# Mutating an antibody Fv against a response regulator domain

The target, a response regulatory domain-containing protein from the PVC group, reads: MNEKILIIDDDIDVIEATKVVLGTKGYQVFSAVNKQEGFERVEGVVPDLIIMDVMMERMNDGIDLTRKLKQDSRYQRIPILMLTAVGQVTGFKFHVGEDDNFWLPVDDYCTKPLSLEVLLSKVEKLLHSAGKK

The starting antibody Fv reads: VH: DVQLQESGPSLVKPSQTLSLTCSVTGDPRLVDYLSWIRKFPGNRLEYMGYVDYSGKTNYNPSLKSRISITRDTSKNQYYLDLNSVTTEDTATYYCANLPGFYWGQGTLVTVSA VL: DIVLTQSPATLSVTPGNSVSLSCRASQSVKDYLHWYQQKSHESPRLLIKAASYRASGIPSRFSGSGSGTDFTLSINSVETEDFGMYFCQQSYDFPLTFGGGTKLEIK

Backbone model:
């Protein structure tokens, strides 16, 4: 099965590097460069996994889109892998509001600068877990 | 754990450049965006700008061409330069992560003839 | 720039009583609004992030509420160590902005 992955990131270099790595593993990769296009692509593609950057046109665009998707019964089960610039102590990611983390509902994260090995490993893990649901 | 500490001169003459250093100790990966914030006499806080892990900057338009924020990754240090200062730039200067969850201790800079 | 208006400017309270501090934004900041305490000669200390989430180590007598444009910091049963300045700050859009502050002082 050719899983569909959507990357939502305003950094063209990140998009292209990610497409190359995931494409060589047989994934079908789609992209969007901002929050509005990102949501439209989710609707049109209904991806199996979303790779989501935090800061795009606005500081919180990735968080806002993640919250919107996780509150939508059509898309709430799509795993989201957040790309962050080391967010363990920023409080917007998983330190806000305790461990239950309703404020920041991501499934996993990767830190920047991006390790493509780590990215691929986390994508495979999340797709495996979603398949068992 | 990460700690932030500001250093630099406490007195700068008008028209000169104010230059400050923020030293980061502990895990430098915990400071992905380094911001400068200042508090004026009278307790008004102003966000000045940030530099990210890649050296990209974002500056408050109110400071426009006067401000420069840079970094030296080999030293885990971040720098603020504010050009052409006036007495209205007298403030306590803080470095902090974005959006301001961890702050340095602050350093008072007085701009006076 | 998004303007944050804090009221009152000064709030006098007897320890043991409860208080509420107001922060109003000139436009919606959703829940990207944070509260800080600053005592004399100290750096700001984060109290509440994202409108209602207490920061690590903050006593439960502090709570935040609101979204959009209207936000409240509540301190239940004020203690003597609570006196000082309180600031709200938005991280919804650049440049980040702070409120003018509320001074909490002993009555």
């Amino acid at each position: 099965m050719n899983e569909k992955i959507l990357i939502i990131d305003d950094d063209i270099d990140v998009i292209e590097a990610t497409k190359v790595v995931l494409g060589t593993k047989g994934y079908q990769v789609f992209s969007a460069v901002n929050k509005q296009e990102g949501f439209e692509r989710v609707e049109g593609v209904v991806p199996d996994l979303i790779i989501m950057d935090v800061m795009m046109e606005r500081m919180n665009d990735g968080i806002d889109l993640t919250r919107k998707l996780k509150q939508d019964s059509r898309y709430q089960r799509i795993p989201i892998l957040m790309l962050t610039a080391v967010g363990q102590v920023t409080g917007f990611k998983f330190h806000v509001g305790e461990d239950d983390n309703f404020w920041l509902p991501v499934d996993d994260y990767c830190t920047k600068p991006l390790s493509l090995e780590v990215l691929l490993s986390k994508v495979e893990k999340l797709l495996h877990s979603a398949g068992k649901k | 754990d990460v700690q932030l500490q500001e250093s630099g001169p406490s007195l700068v003459k008008p028209s000169q450049t104010l230059s400050l250093t923020c030293s980061v100790t502990g895990d430098p990966r915990l400071v992905d965006y380094l911001s400068w914030i200042r508090k004026f006499p009278g307790n008004r806080l102003e966000y000045m700008g940030y530099v990210d892990y890649s050296g990209k900057t974002n500056y408050n338009p109110s400071l426009k061409s006067r401000i420069s924020i840079t970094r030296d990754t080999s030293k885990n240090q971040y720098y603020l330069d504010l050009n052409s200062v006036t007495t209205e730039d007298t403030a306590t200067y803080y470095c902090a992560n974005l959006p301001g969850f961890y702050w340095g201790q602050g350093t008072l800079v007085t701009v006076s003839a | 720039d998004i303007v944050l208006t804090q009221s009152p400017a000064t709030l006098s309270v007897t320890p043991g009583n409860s208080v509420s501090l107001s922060c109003r934004a000139s436009q919606s900041v959703k829940d990207y609004l944070h509260w800080y305490q600053q005592k004399s000669h100290e750096s700001p200390r984060l109290l509440i992030k994202a409108a209602s989430y207490r920061a690590s180590g903050i006593p439960s007598r502090f709570s935040g509420s609101g979204s959009g444009t209207d936000f409240t910091l509540s301190i239940n049963s004020v203690e003597t160590e609570d006196f000082g300045m309180y600031f709200c700050q938005q991280s919804y859009d650049f440049p980040l902005t702070f409120g003018g502050g509320t001074k909490l002082e002993i009555k």

Numbering is sequential along each chain. Antibody residues are marked heavy or light, and all others belong to the target. The site combines nonpolar side chains (M55, M59, A85, V86, F92, W103) with charged ones (R58, D64, R67). Every structure and binding outcome here is a computational prediction, and none comes from an assay.

## Heavy Y50→F and D52→S

In CDR-H2, heavy Y50 grazes target M55, and heavy D52 has no steady partner. Is this variant predicted to bind more tightly than the start?

Yes, and it becomes the working design. The pose shifts, heavy F50 settles against M55, and heavy K56 gains a salt bridge to D10. Phenylalanine may suit the nonpolar methionine, but heavy S52, though without a steady contact, could also contribute.

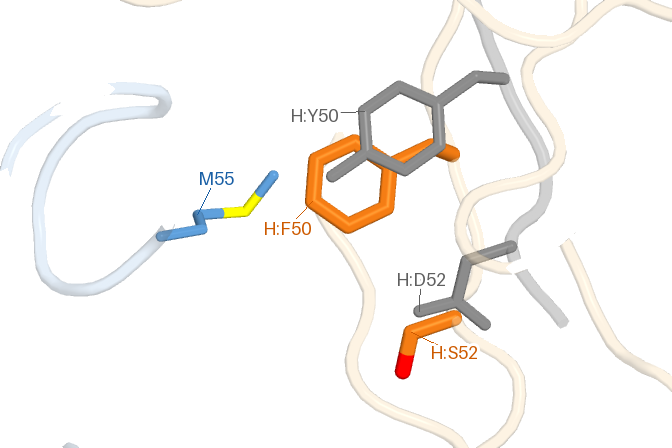
Heavy Y50→F and D52→S near M55, with old side chains gray, new ones orange and target residues blue. Dashes in these pictures mark polar contacts in a single prediction; a bond that most other predictions lack is treated as absent in the text.

## Heavy L98→F

Heavy L98, in CDR-H3, brushes M59 and Q88. Does a ring here do anything to predicted binding?

Yes, it weakens it, so leucine stays. The ring reaches M55 and M59, but light K49 loses Q88 and W103, and light L46 loses F92. The bulk may unsettle neighboring contacts.

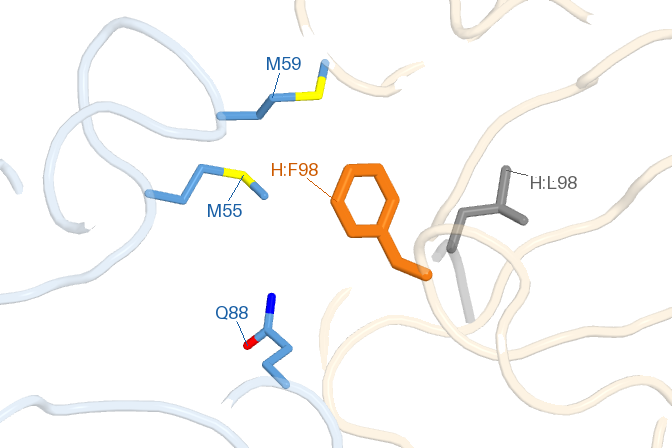
Heavy L98→F with M55, M59 and Q88.

## Light A55→I and S56→N

In CDR-L2, light A55 touches F92, and light S56 forms a backbone hydrogen bond with G91. Does modelled binding improve over the working design?

No, it is on a par, and neither mutation is kept. Both contacts go, while light N56 finds H95, suggesting an adaptable edge of the interface.

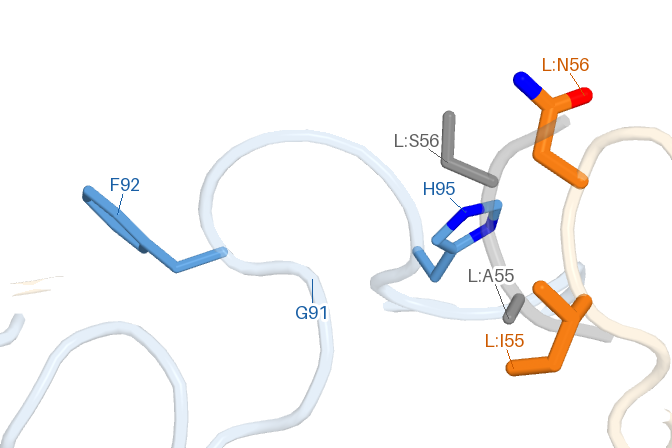
Light A55→I and S56→N with G91, F92 and H95.

## Heavy F101→L and light S56→T

Heavy F101, in CDR-H3, skims G87 and G91, while light S56 bonds to G91. Do these mutations compromise predicted recognition?

No, it is about the same, and the working design stands. Leucine remains peripheral, and threonine keeps the backbone bond and adds another to G91, apparently worth little.

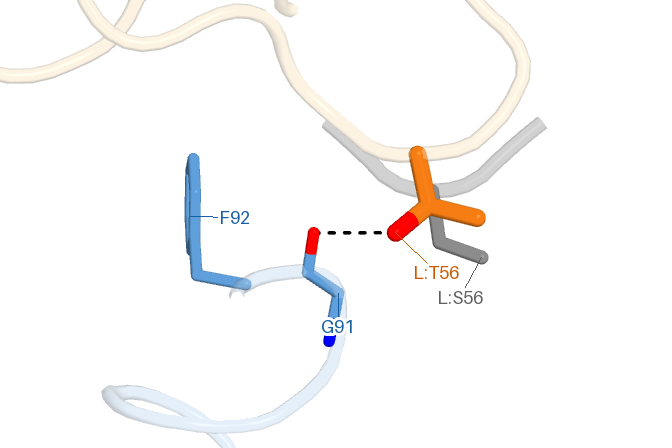
Light S56→T with G91 and F92.

## Light S91→N

Light S91, in CDR-L3, hydrogen-bonds to N60 through both backbone and side chain. Should we expect asparagine to bind more tightly?

No, about as tightly, so serine stays. Asparagine preserves the bonding and touches M59, so one small polar residue seems able to replace another.

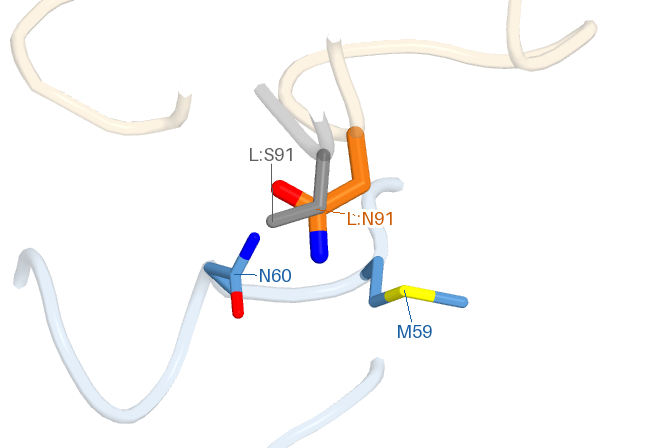
Light S91→N with M59 and N60.

## Light A50→K

Light A50, in CDR-L2, rests against W103. Does lysine affect computed binding?

Yes, it weakens it and is dropped. Lysine touches F102 but brings its positive charge near R67. The pose shifts, and light K49 loses Q88 and W103. Repulsion and extra length are both plausible causes.

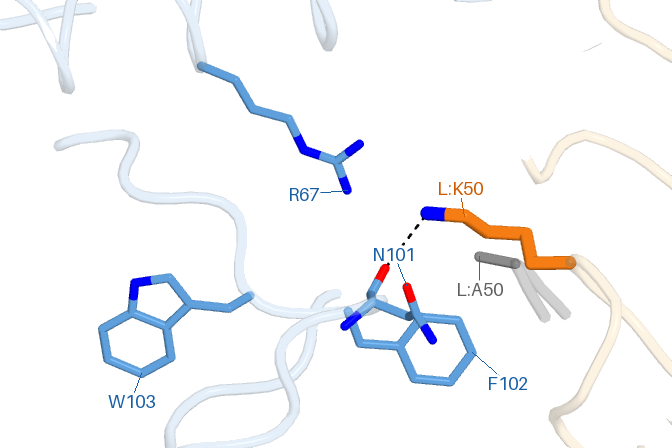
Light A50→K with R67, N101, F102 and W103.

## Light Y53→N, S56→I and Y92→K

Light Y53, in CDR-L2, lies against F92, F102 and W103, and light S56 meets G91. Light Y92, in CDR-L3, hydrogen-bonds to R58. Does predicted binding improve?

No, it is level, and none is adopted. Light N53 leaves W103 but bonds to the F102 backbone, light I56 still touches G91, and light K92 sits near the like-charged R58. Gains and losses may cancel.

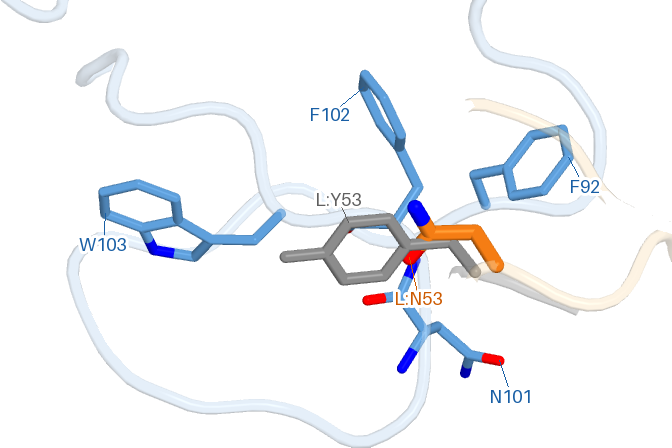
Light Y53→N with F92, N101, F102 and W103.

## Light R54→Y, S91→G and L96→W

Light R54, in CDR-L2, grazes G91 and F92. In CDR-L3, light S91 bonds to N60 and light L96 touches M59. Is modelled recognition compromised?

Yes, severely, and all are discarded. Light Y54 only brushes N101, and glycine keeps just the backbone bond to N60. Tryptophan still meets M59, but heavy F50 loses M55. Crowding is plausible, though no single mutation can be blamed.

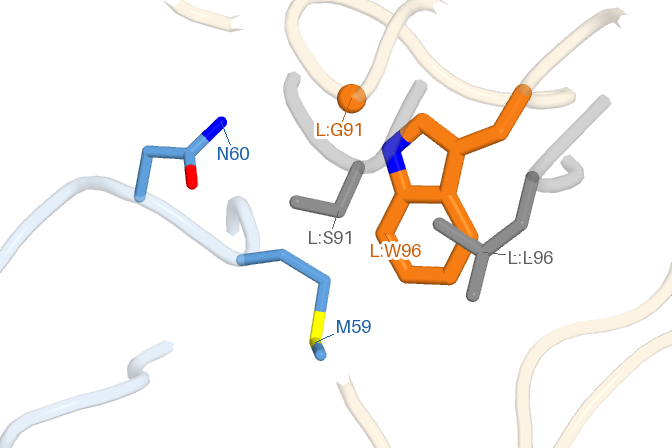
Light S91→G and L96→W with M59 and N60.

## Heavy D32→H, light Y32→K and light S56→Y

Heavy D32, in CDR-H1, touches A85 and K112, and light S56 meets G91. Light Y32, in CDR-L1, lies across N60, I63 and D64 and hydrogen-bonds to D64 and R67. Is tighter binding predicted?

No, far weaker, so the working design stands. The variant cannot be placed reliably, leaving no new contacts to interpret. Losing the well-connected tyrosine is one suspect.

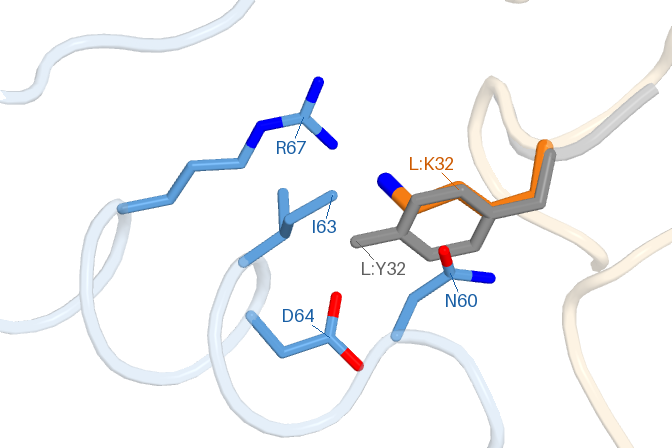
Light Y32→K laid onto the earlier design's pose, with N60, I63, D64 and R67.

## Heavy N97→Q, light S56→H and light S91→L

Heavy N97, in CDR-H3, skims G87, while light S56 and light S91 bond to G91 and N60 respectively. Does predicted binding change?

Yes, it weakens, and none is kept. Glutamine stays marginal and histidine has no steady partner. Leucine touches M59 but cannot make serine's side-chain bond to N60, which may explain part of the decline.

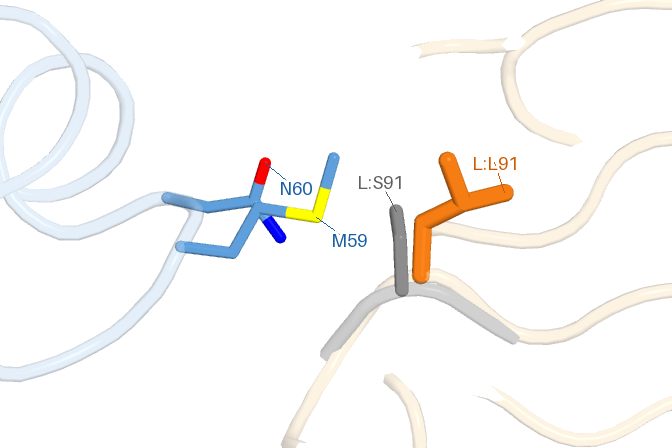
Light S91→L with M59 and N60.

## Heavy P99→Y

Heavy P99, in CDR-H3, makes only glancing contact with M59. Does tyrosine improve computed binding over the working design?

Yes, and it is carried forward. The ring spans M59, A85, G87 and Q88, while heavy Y33 gains A85 and heavy L98 gains M59. Tyrosine probably fills space that proline leaves open.

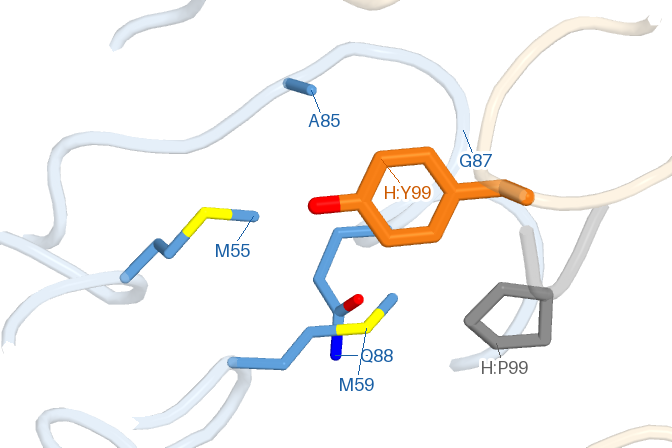
Heavy P99→Y with M55, M59, A85, G87 and Q88.

## Light Y53→L, R54→L and Y92→E

Light Y53 now touches W103, light R54 has no steady partner, and light Y92 hydrogen-bonds to R58. Does predicted recognition suffer?

No, it improves, and all three join the working design. Light L53 meets F92 and W103, and light L54 reaches H95. Light E92 forms a salt bridge with R58, despite lying near the like-charged D64. Nonpolar contact and charge pairing may both help, but their shares cannot be separated.

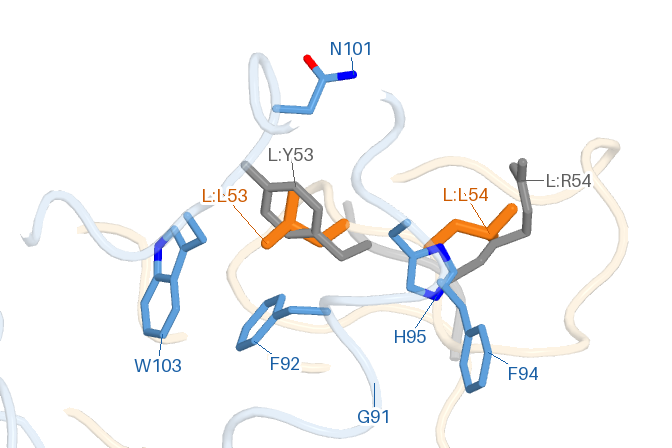
Light Y53→L and R54→L with G91, F92, F94, H95, N101 and W103.

## Light K30→Q

Light K30, in CDR-L1, forms a salt bridge with D64 but lies near the positive R58. Is glutamine expected to bind more tightly?

No, about equally, so lysine stays. Glutamine hydrogen-bonds to D64, perhaps giving up attraction and repulsion in similar measure.

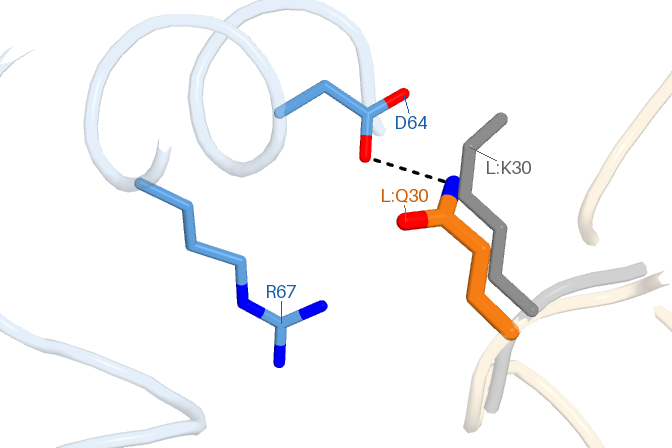
Light K30→Q with D64 and R67.

## Light D93→G and L96→V

In CDR-L3, light D93 forms a salt bridge with R58, and light L96 touches M59. Does shortening both alter modelled binding?

Yes, it weakens it, and both are dropped. Glycine hardly reaches R58, and valine has no steady contact. Either loss could be responsible.

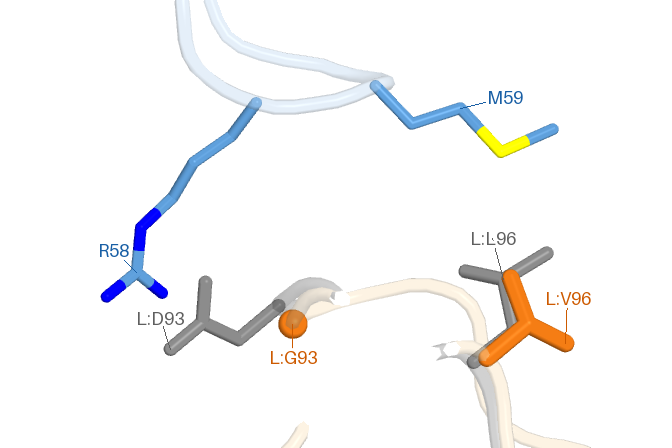
Light D93→G and L96→V with R58 and M59.

## Heavy R29→L, D32→G and Y102→H

In CDR-H1, heavy R29 rests on V86 and P113, and heavy D32 now only brushes A85. Heavy Y102, in CDR-H3, skims T90. Does predicted binding improve?

No, it declines, and the working design stands. Leucine only grazes V86, glycine stays marginal, and histidine has no steady partner. Heavy Y99 also loses A85 and G87, so the cost may extend beyond the mutated positions.

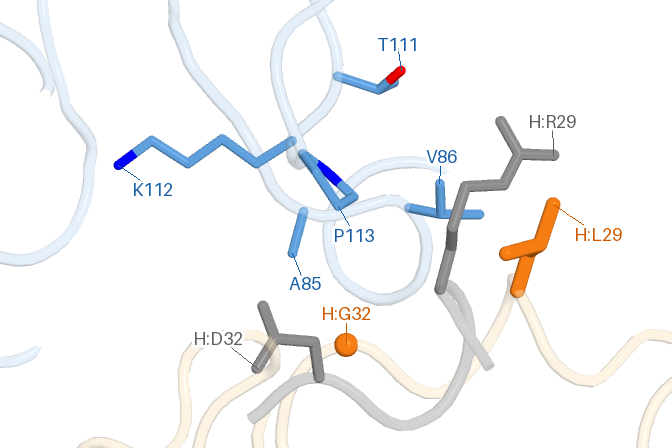
Heavy R29→L and D32→G with A85, V86, T111, K112 and P113.

## Heavy F50→Y and light Y32→G

Heavy F50 touches M55, while light Y32 covers N60, I63 and D64 and bonds to D64 and R67. Is computed recognition compromised?

Yes, greatly, and neither is kept. Heavy Y50 still meets M55, but light G32 holds nothing steadily. The missing light-chain ring is the likelier cause, although this trial does not isolate it.

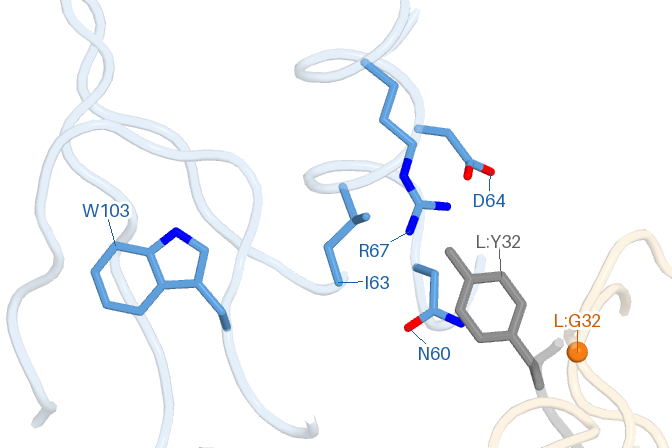
Light Y32→G with N60, I63, D64, R67 and W103.

## What this target wants

The best design carries heavy Y50→F, D52→S and P99→Y with light Y53→L, R54→L and Y92→E. It is predicted to bind far better than the start, with a confidently modelled interface.

Its sequence is: VH: DVQLQESGPSLVKPSQTLSLTCSVTGDPRLVDYLSWIRKFPGNRLEYMGFVSYSGKTNYNPSLKSRISITRDTSKNQYYLDLNSVTTEDTATYYCANLYGFYWGQGTLVTVSA VL: DIVLTQSPATLSVTPGNSVSLSCRASQSVKDYLHWYQQKSHESPRLLIKAASLLASGIPSRFSGSGSGTDFTLSINSVETEDFGMYFCQQSEDFPLTFGGGTKLEIK

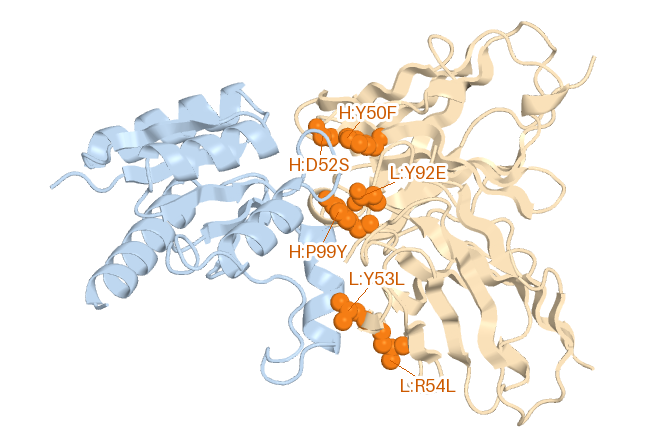
The final complex, with the target pale blue, the binder pale orange and side chains that differ from the start as orange spheres.

The predictions favor nonpolar cover for M55 and M59, supplied by heavy F50, L98 and Y99 and light F94 and L96. Heavy Y99 is the one gain traced to a single mutation. Across F92, H95 and W103, the favored arrangement has a small residue at light 50 and leucines at light 53 and 54, while heavy R29 covers V86 and P113.

On the polar side, they favor tyrosine at light 32, since both variants lacking it fare far worse, albeit with other mutations. N60 suits a small hydrogen-bonding side chain at light 91. Acidic residues at light 92 and 93 complement R58, light D31 pairs with R67, and heavy K56 pairs with D10. Light 30 accepts glutamine, and light 56 tolerates several substitutions.

The predictions argue against phenylalanine at heavy 98 and lysine at light 50 and, less certainly, against enlarging or shrinking light L96 or removing the charge at light 93.